# A nanobody against a CRM domain-containing protein

The target was a CRM domain-containing protein from Pseudomonadota, possibly a single domain of a longer chain, and the binder was a nanobody (VHH) of 124 residues. All complex structures were predicted, and effects on binding were inferred from their computed interface scores rather than measured.

Target sequence: MPLSKKQIKFLRAKCHDLKAVIMLGQKGLTEEVLNELEIALTHHELVKIKLSVDDRDERKKMIVKICEKSQSKEVQSIGKTLSVYRVNPDKAIIEIPKG

Starting design: QVKLEESGGGLVQAGGSLRLSCAASERPDGPYSMAWFRQAPGAEREFVAVIRWYAGLTYYADSVKGRFTISRDNAKVTVYLQMNNLKREDTAVYFCAVILVIKRFRDPDNAEYWGQGTQVTVSS

Predicted complex (target, then binder):
């Protein structure tokens, strides 16, 4: 289910106080990075990722890959910083607005 | 398609222990949990334990907390259930399941894949 415009706006406001939790280095989206991301999404639902990808087109491809592999939704992409959201249906942490 | 094969069931006396294994034929696509459910004769299939695969976080039904331990071997794509201090009410067919992390893991209707089950019988 895609996030509504209202939900994205709400989540973007929360991104201001986020610190980069995951660093995507030159090795890219490794199993170690995916494990870190899984832990972060499970505990926080909204996670900030620093992308060490200088090329804009390659960075966009990496964002798509991250969201697909982690089953998360893009919330915000500013420069080399990506914020993603994934609900934890067994213990919701962020109370997102209705549709 | 992911195939799940359970093993390790059998007959054990009350107070005894058993260790169940469930091997997946291939790594499931996307982030997942592996879980154990059980079904006694005439009852609904009920949640026992789960491990969120990549996070390593575990959760248990209240009836088994402190007695059962779920663990995994990432290289073998295999989940284990160590069952200690077994009671007669633990008698059931135990099923292994794969559940995507975006689904509630306590609901058996959310399982993507099921094993065929392994019988555990606890005698007095």
């Amino acid at each position: 289910m895609p996030l509504s415009k209202k939900q994205i706006k709400f989540l973007r406001a929360k991104c201001h106080d986020l610190k980069a939790v995951i660093m995507l280095g030159q090795k890219g989206l490794t199993e170690e990075v995916l494990n870190e991301l899984e832990i972060a999404l499970t505990h926080h639902e909204l996670v900030k990722i620093k992308l060490s990808v200088d090329d804009r087109d390659e960075r966009k491809k990496m964002i798509v890959k991250i969201c697909e592999k982690s089953q998360s939704k893009e919330v915000q992409s500013i420069g080399k910083t990506l914020s993603v959201y994934r609900v934890n249906p067994d213990k919701a942490i962020i109370e997102i607005p209705k549709g | 398609q992911v195939k799940l094969e359970e093993s390790g069931g059998g007959l054990v006396q009350a107070g005894g222990s058993l260790r169940l294994s469930c091997a997946a034929s291939e790594r499931p696509d996307g982030p997942y949990s592996m879980a154990w459910f059980r079904q006694a004769p005439g009852a609904e299939r009920e949640f026992v334990a789960v491990i969120r695969w990549y996070a390593g976080l575990t959760y248990y039904a209240d009836s088994v907390k402190g007695r059962f331990t779920i663990s995994r071997d990432n290289a073998k794509v295999t989940v284990y259930l160590q069952m200690n201090n077994l009671k007669r009410e633990d008698t059931a067919v135990y099923f292994c399941a794969v559940i995507l992390v975006i689904k509630r893991f306590r609901d058996p209707d959310n399982a993507e894949y099921w094993g065929q089950g392994t019988q555990v019988t606890v005698s007095s």

Residues are numbered sequentially along each chain, not by an antibody scheme.

The starting design engaged the target with all three complementarity-determining regions (CDRs). In CDR1, Pro31 rested against target Ser70 and Gln71, where a helix ran into a loop. CDR2 lay along another helix, with Tyr54 against target Asn35 and Glu38, Ala55 against target Ile39, and Leu57 against target Thr42 and His43. Binder Arg52 hydrogen-bonded to target Thr42, although it lay near the like charge of target Arg86. Framework Asn74 added a hydrogen bond to target Glu31.

CDR3 followed a target loop. Its Val101 and Ile102 leaned on target Arg86, its Arg104 hydrogen-bonded to the backbone of target Pro89, and the backbone of its Phe105 hydrogen-bonded to target Asp90.

Each trial was built on and compared with the reference, meaning the best design so far, initially the starting design.

## Trial 1. Leu100 to Val

Changing Leu100 to Val in CDR3 left the ranking about the same. Both side chains only grazed target Gln71, so shortening this aliphatic residue apparently cost and gained little. The starting design remained the reference.

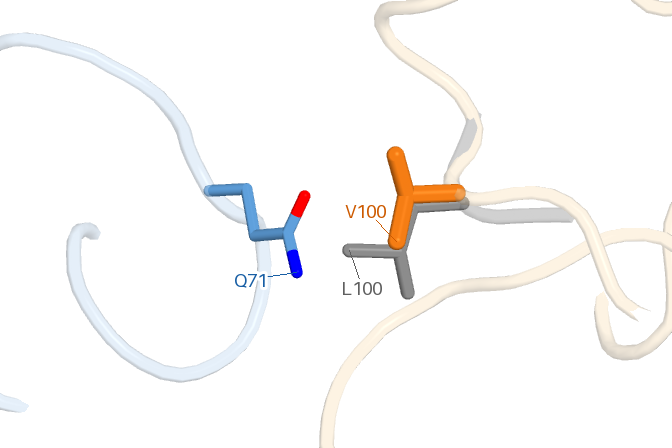
Leu100 to Val beside target Gln71, with the old side chain in gray, the new one in orange and the target in blue. Here and below, any dashes link polar atoms that lie close in one sampled model; the text goes by what most predictions agree on, which may be fewer bonds.

## Trial 2. Pro31 to Asn

The substitution of Pro31 to Asn in CDR1 ranked far worse and was discarded. Proline had nestled against target Ser70 and Gln71, whereas the variant could not be placed with confidence. A polar amide may have fitted poorly where the compact ring had been, but no reliable structure showed this.

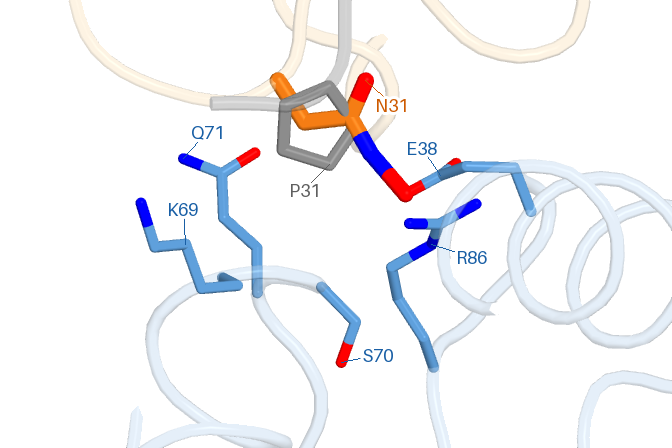
Pro31 to Asn with target Glu38, Lys69, Ser70, Gln71 and Arg86.

## Trial 3. Leu100 to Tyr

Taking Leu100 to Tyr gave a far poorer predicted binder, and leucine stayed. The faint contact with target Gln71 gave way to an uncertain binding arrangement. Since valine had been tolerated, the position probably lacked room for a large, rigid ring.

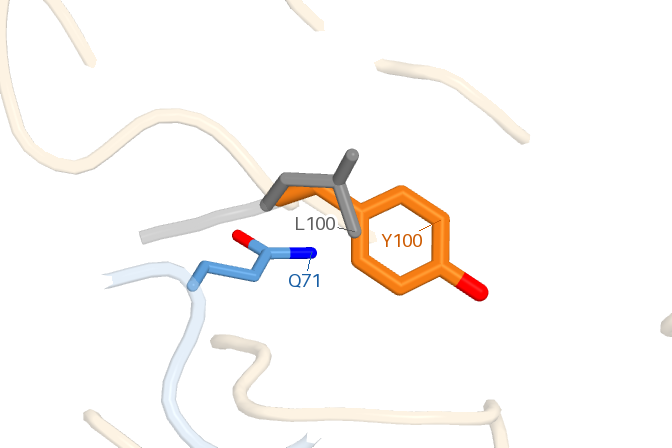
Leu100 to Tyr near target Gln71, with the variant laid onto the earlier design's pose.

## Trial 4. Leu57 to Ile

In CDR2, Leu57 to Ile scored about level with the reference and was not adopted. Isoleucine covered target Thr42 and His43 as leucine had, suggesting that this patch accepted either branching pattern in a nonpolar side chain of this size.

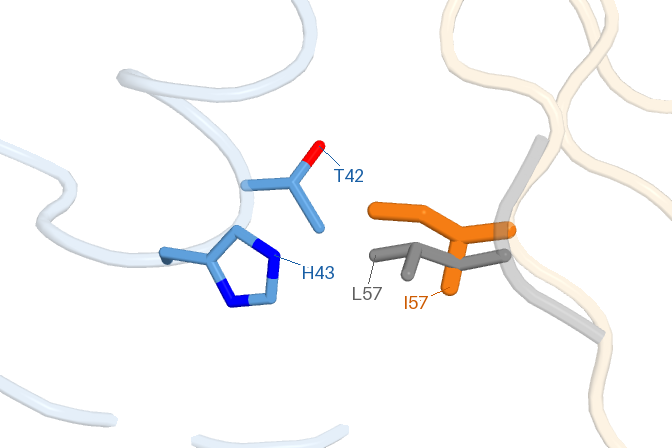
Leu57 to Ile with target Thr42 and His43.

## Trial 5. Pro31 to Trp

The Pro31 to Trp substitution was strongly disfavored by the calculation, so proline was retained. With tryptophan replacing the ring that met target Ser70 and Gln71, no dependable complex emerged. The indole was plausibly too bulky for such a close approach to the helix end.

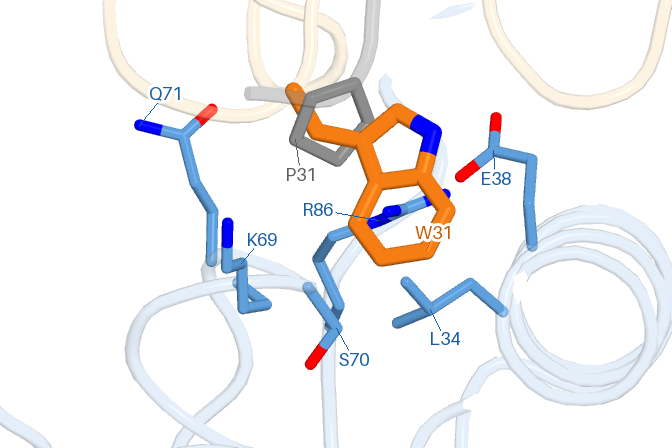
Pro31 to Trp among target Leu34, Glu38, Lys69, Ser70, Gln71 and Arg86.

## Trial 6. Phe105 to Lys

With Phe105 changed to Lys in CDR3, the design scored below the reference and was set aside. Phenylalanine had both lain against target Asp90 and bonded to it through the backbone, while the variant had no trustworthy placement. A positive charge near an aspartate thus brought no predicted benefit, perhaps because the aromatic ring had helped hold the loop in shape.

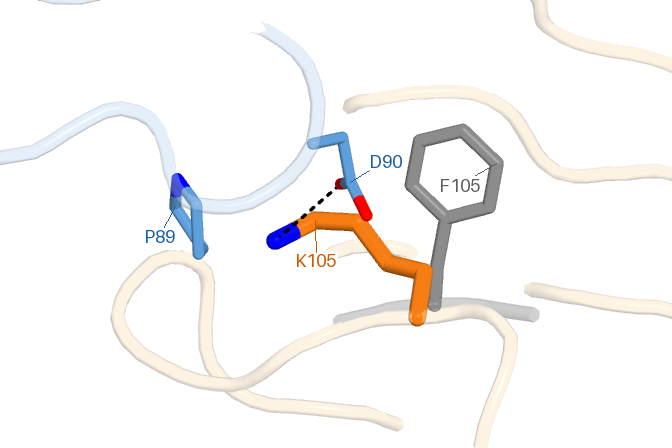
Phe105 to Lys beside target Pro89 and Asp90.

## Trial 7. Ile102 to Thr

Changing Ile102 to Thr in CDR3 produced a design that ranked better and became the reference. Threonine kept the contact with target Arg86, and the main differences appeared in CDR2. Binder Tyr54 reached target Leu34, and binder Ala55 gained packing and a backbone hydrogen bond with target Asn35, while binder Arg52 lost its packing against target Thr42. A smaller, more polar side chain may have suited the charged neighborhood and let the nanobody settle differently on the helix.

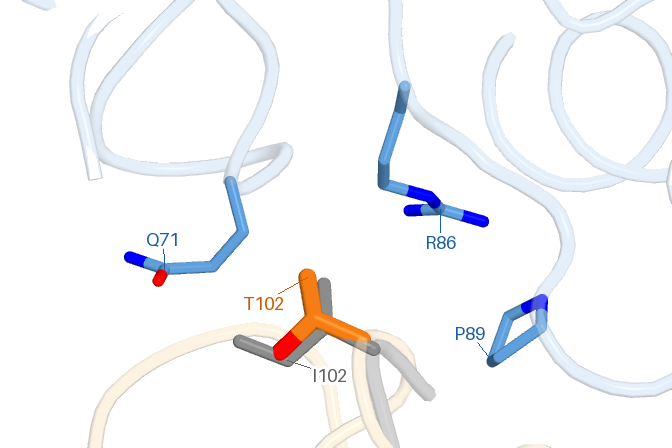
Ile102 to Thr with target Gln71, Arg86 and Pro89.

## Trial 8. Lys103 to Gly

Lys103 to Gly, also in CDR3, was inferior by the score and was dropped. Both residues merely brushed target Pro89 and Asp90, although binder Ala55 lost its packing against target Asn35. The local contacts did not explain the result; glycine may have made the loop too flexible.

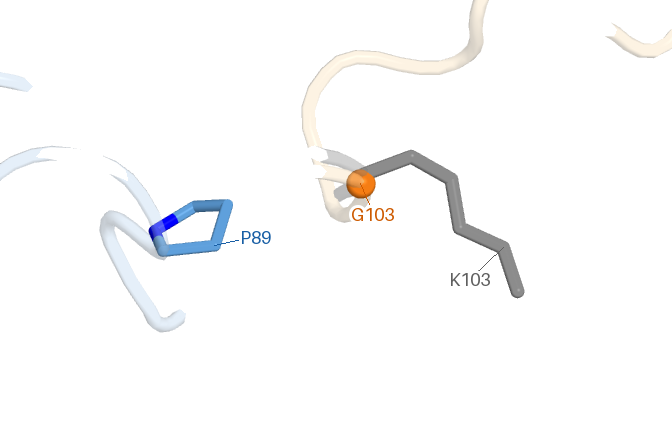
Lys103 to Gly near target Pro89.

## Trial 9. Pro31 to Ala and Leu100 to Val

Together, Pro31 to Ala and Leu100 to Val gave a better predicted binder, and both were carried forward. In the reference, proline had touched target Lys69, Ser70 and Gln71. Alanine stayed against the latter two and formed a backbone-to-backbone hydrogen bond with Lys69, plausibly using the amide hydrogen that proline lacks. Valine met target Gln71, where leucine had made no steady contact, while the backbone bond from binder Phe105 to target Asp90 was lost.

Valine alone had been neutral in trial 1, but that design lacked Thr102, so the gain could not be assigned to either substitution.

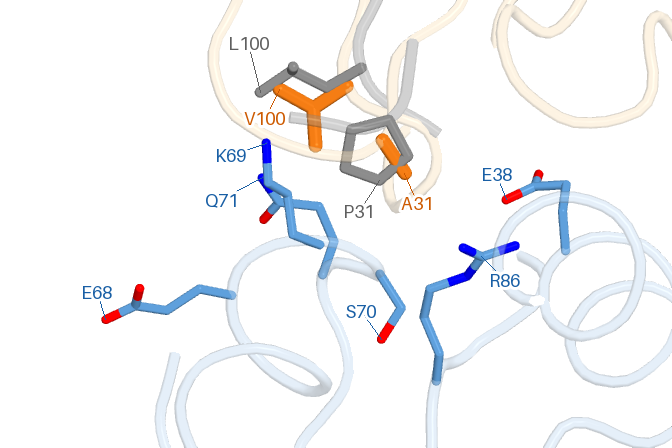
Pro31 to Ala and Leu100 to Val with target Glu38, Glu68, Lys69, Ser70, Gln71 and Arg86.

## Trial 10. Leu57 to Glu

The Leu57 to Glu variant scored far below the reference and was not kept. It traded packing against target Thr42 for a hydrogen bond to target His43. Binder Arg52 gained a salt bridge to target Asp90, and binder Tyr54 touched target Asn35. However, binder Ala31 no longer lay against target Ser70 and Gln71, and binder Ala55 lost its backbone bond to target Asn35. The new polar contacts seemed to come at the expense of the wider fit.

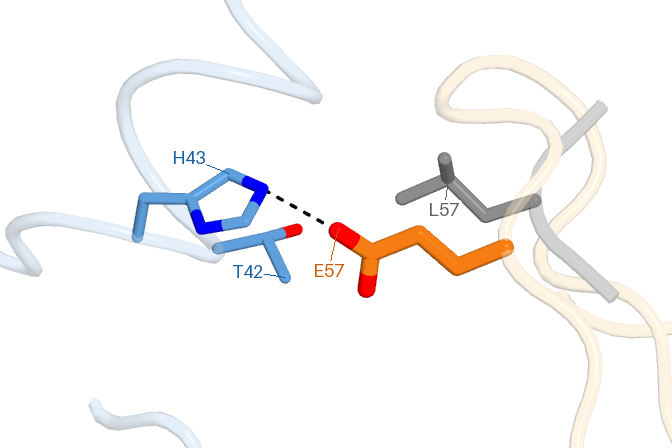
Leu57 to Glu beside target Thr42 and His43.

## Trial 11. Ala31 to Asp

Substituting Ala31 to Asp made the design rank far worse, and alanine stayed. Its close fit against target Lys69, Ser70 and Gln71 had no reliable counterpart in the variant. A carboxylate would be costly to bury there and might be repelled by target Glu38, although the results with asparagine and tryptophan suggested that size and shape also mattered.

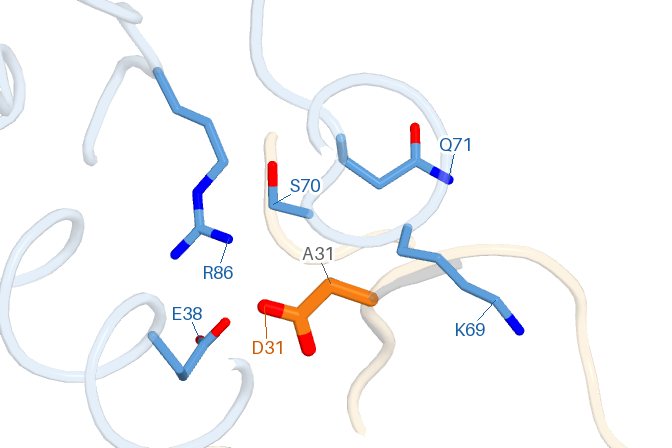
Ala31 to Asp laid onto the earlier design's pose, with target Glu38, Lys69, Ser70, Gln71 and Arg86.

## Trial 12. Thr102 to Val

Thr102 to Val was disfavored by the calculation, leaving the reference unchanged. Threonine had by now touched both target Arg86 and Val87, whereas valine reached only Arg86. Binder Ala31 and Val100 lost their packing with target Gln71, as did binder Ala55 with target Asn35. Because valine nearly matches threonine in shape, the comparison pointed to a role for the hydroxyl, although no hydrogen bond from it to the target was seen.

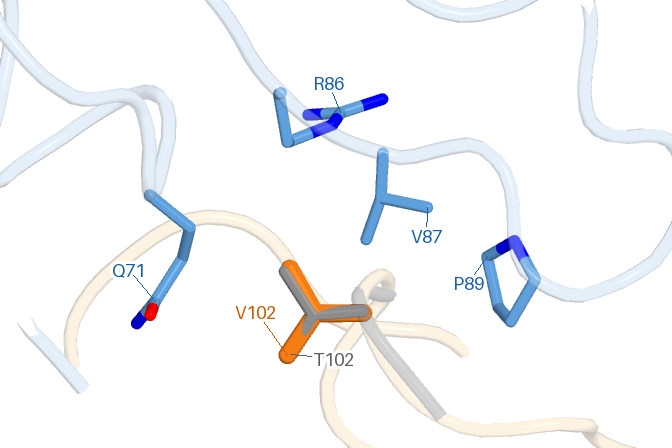
Thr102 to Val with target Gln71, Arg86, Val87 and Pro89.

## Trial 13. Thr102 to Ala

Changing Thr102 to Ala proved far inferior by the score, and threonine was retained. Without the side chain that had rested on target Arg86 and Val87, the nanobody's position became uncertain. Taken with isoleucine and valine, this suggested that the site needed some branched bulk and preferred it partly polar.

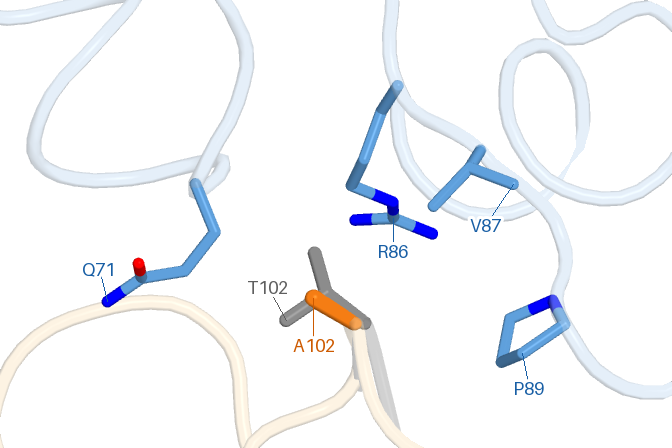
Thr102 to Ala laid onto the earlier design's pose, with target Gln71, Arg86, Val87 and Pro89.

## Trial 14. Arg104 to Ser

In CDR3, Arg104 to Ser scored above the reference and was carried forward. Arginine had lain against target Pro89 and bonded to its backbone. Serine instead hydrogen-bonded to target Asp90, and the backbone bond from binder Phe105 to that aspartate returned. The short hydroxyl side chain appeared to let these neighboring binder residues engage Asp90 together.

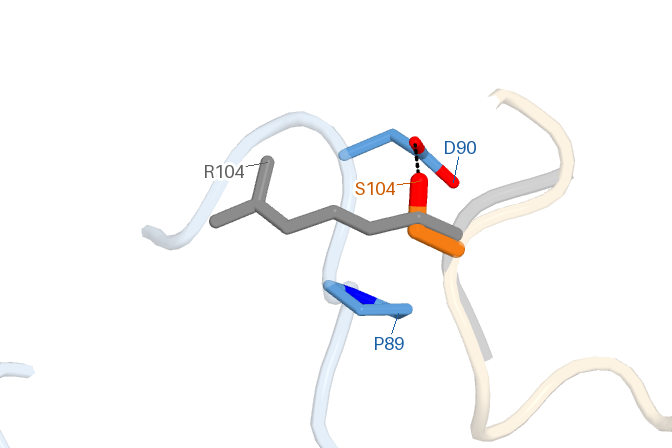
Arg104 to Ser beside target Pro89 and Asp90.

## Trial 15. Ser104 to Leu

The substitution of Ser104 to Leu yielded a poorer predicted binder and was discarded. Leucine leaned on target Pro89, but target Asp90 lost its hydrogen bonds with both the serine and the backbone of binder Phe105. Nonpolar packing apparently did not make up for them.

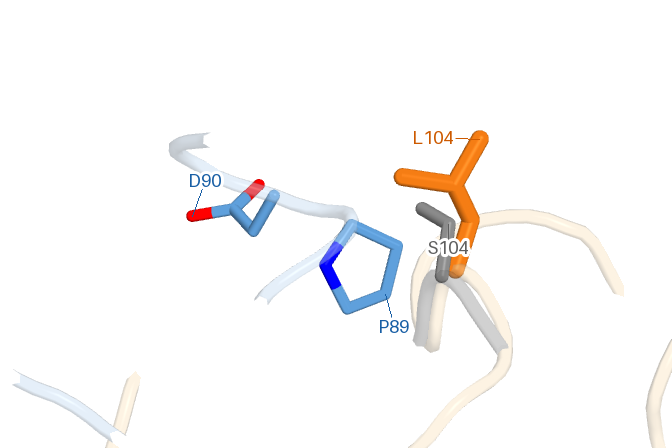
Ser104 to Leu with target Pro89 and Asp90.

## Trial 16. Arg106 to Lys

With Arg106 changed to Lys in CDR3, the ranking was essentially unchanged, and arginine stayed. Each only skimmed target Asp90, consistent with a peripheral position where one positive side chain could stand in for another.

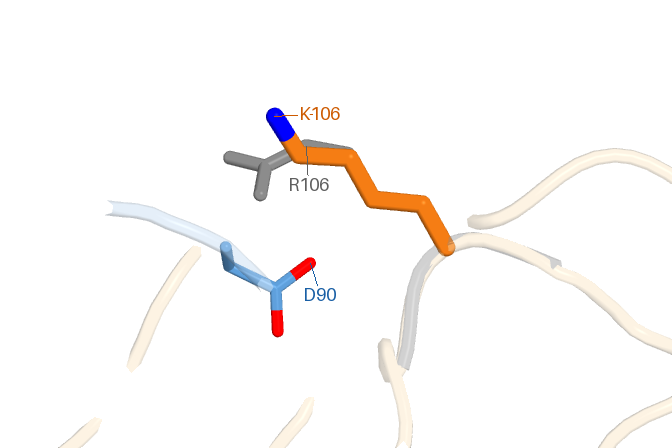
Arg106 to Lys near target Asp90.

## Trial 17. Arg52 to Asp

Arg52 to Asp in CDR2 ranked far worse and was rejected. In the reference, arginine formed a salt bridge with target Glu38 and a hydrogen bond with target Thr42; the variant could not be reliably positioned. Any relief of repulsion from target Arg86 was probably outweighed by losing those bonds and placing a negative charge near Glu38.

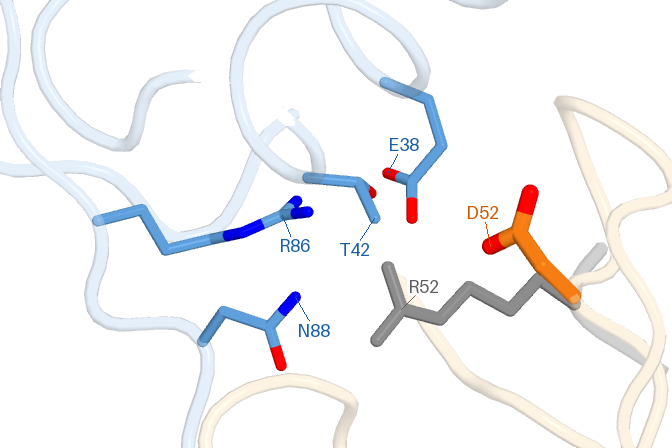
Arg52 to Asp laid onto the earlier design's pose, with target Glu38, Thr42, Arg86 and Asn88.

## Trial 18. Gly30 to Pro and Ala31 to Pro

The paired CDR1 substitutions Gly30 to Pro and Ala31 to Pro scored below the reference, and neither was kept. Binder Pro30 met target Gln71, whereas glycine had only grazed target Lys69. Binder Pro31 lay against target Lys69, Ser70 and Gln71 but lacked alanine's backbone hydrogen bond. The salt bridge from binder Asp29 to target Lys69 also disappeared, as did the contact of binder Val100 with target Gln71. Lost bonds and a stiffer loop may both have contributed, but the effects of the two prolines could not be separated.

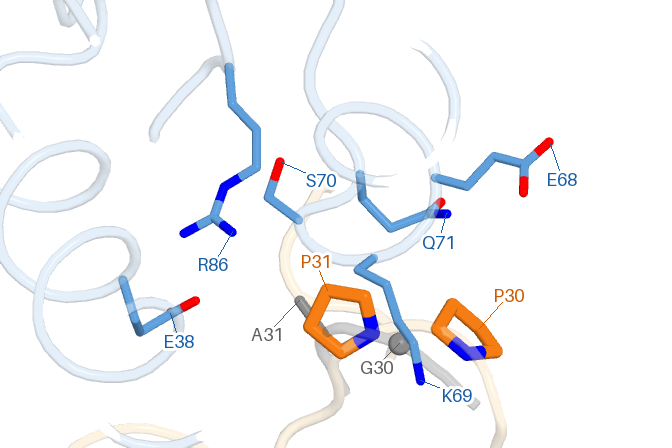
Gly30 to Pro and Ala31 to Pro with target Glu38, Glu68, Lys69, Ser70, Gln71 and Arg86.

## Trial 19. Ser104 to Ala

Taking Ser104 to Ala gave a design that was inferior by the score, so serine remained. Alanine could not replace the hydrogen bond to target Asp90 and made only glancing contact with it and target Pro89. A distant salt bridge between binder Arg27 and target Glu31 was also lost. Serine's advantage therefore seemed to depend on its hydroxyl and not simply on its small size.

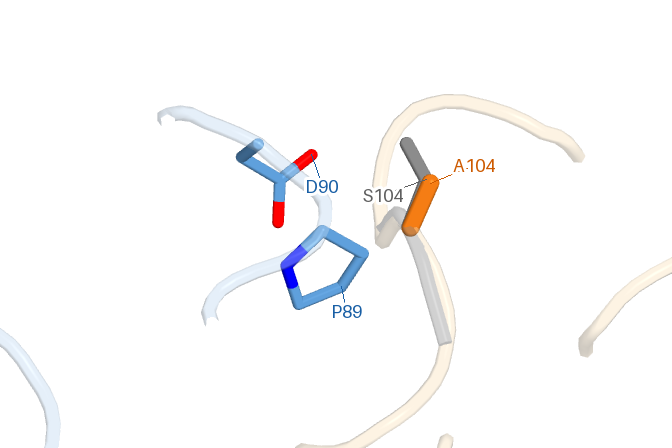
Ser104 to Ala beside target Pro89 and Asp90.

## The final design

The best design was that of trial 14, which combined Pro31 to Ala, Leu100 to Val, Ile102 to Thr and Arg104 to Ser. It ranked far better than the starting design, and its interface was predicted with confidence.

Final sequence: QVKLEESGGGLVQAGGSLRLSCAASERPDGAYSMAWFRQAPGAEREFVAVIRWYAGLTYYADSVKGRFTISRDNAKVTVYLQMNNLKREDTAVYFCAVIVVTKSFRDPDNAEYWGQGTQVTVSS

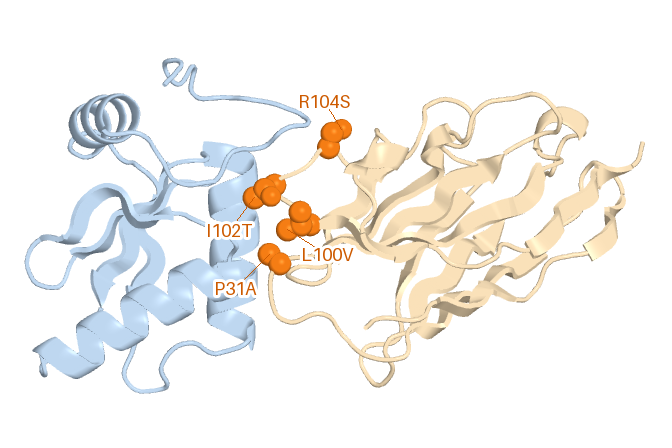
The whole final complex, with the target in pale blue, the binder in pale orange and the side chains that differ from the start as orange spheres.

## What the target wants from a binder

At target Lys69 to Gln71, the predictions favored a small residue with a free backbone amide at binder position 31. Alanine filled this role, supported by binder Asp29 pairing with Lys69 and the compact binder Val100 touching Gln71. Asparagine, aspartate or tryptophan at 31, tyrosine at 100, and paired prolines at 30 and 31 were disfavored.

Along the target helix bearing Glu38 and Thr42, the calculation favored the long, positive Arg52 over aspartate, and leucine or isoleucine over glutamate at binder position 57. Binder Arg27, Tyr54 and Ala55 also engaged this helix, although they were never varied.

At the target loop from Arg86 to Asp90, the predictions favored small hydroxyl side chains on the binder: threonine at 102, lying with Val101 against target Arg86, and serine at 104, bonding to target Asp90 alongside the backbone of Phe105. The changes to avoid, by these predictions, were purely aliphatic residues at 102 or 104, arginine at 104, glycine at 103 and lysine at 105.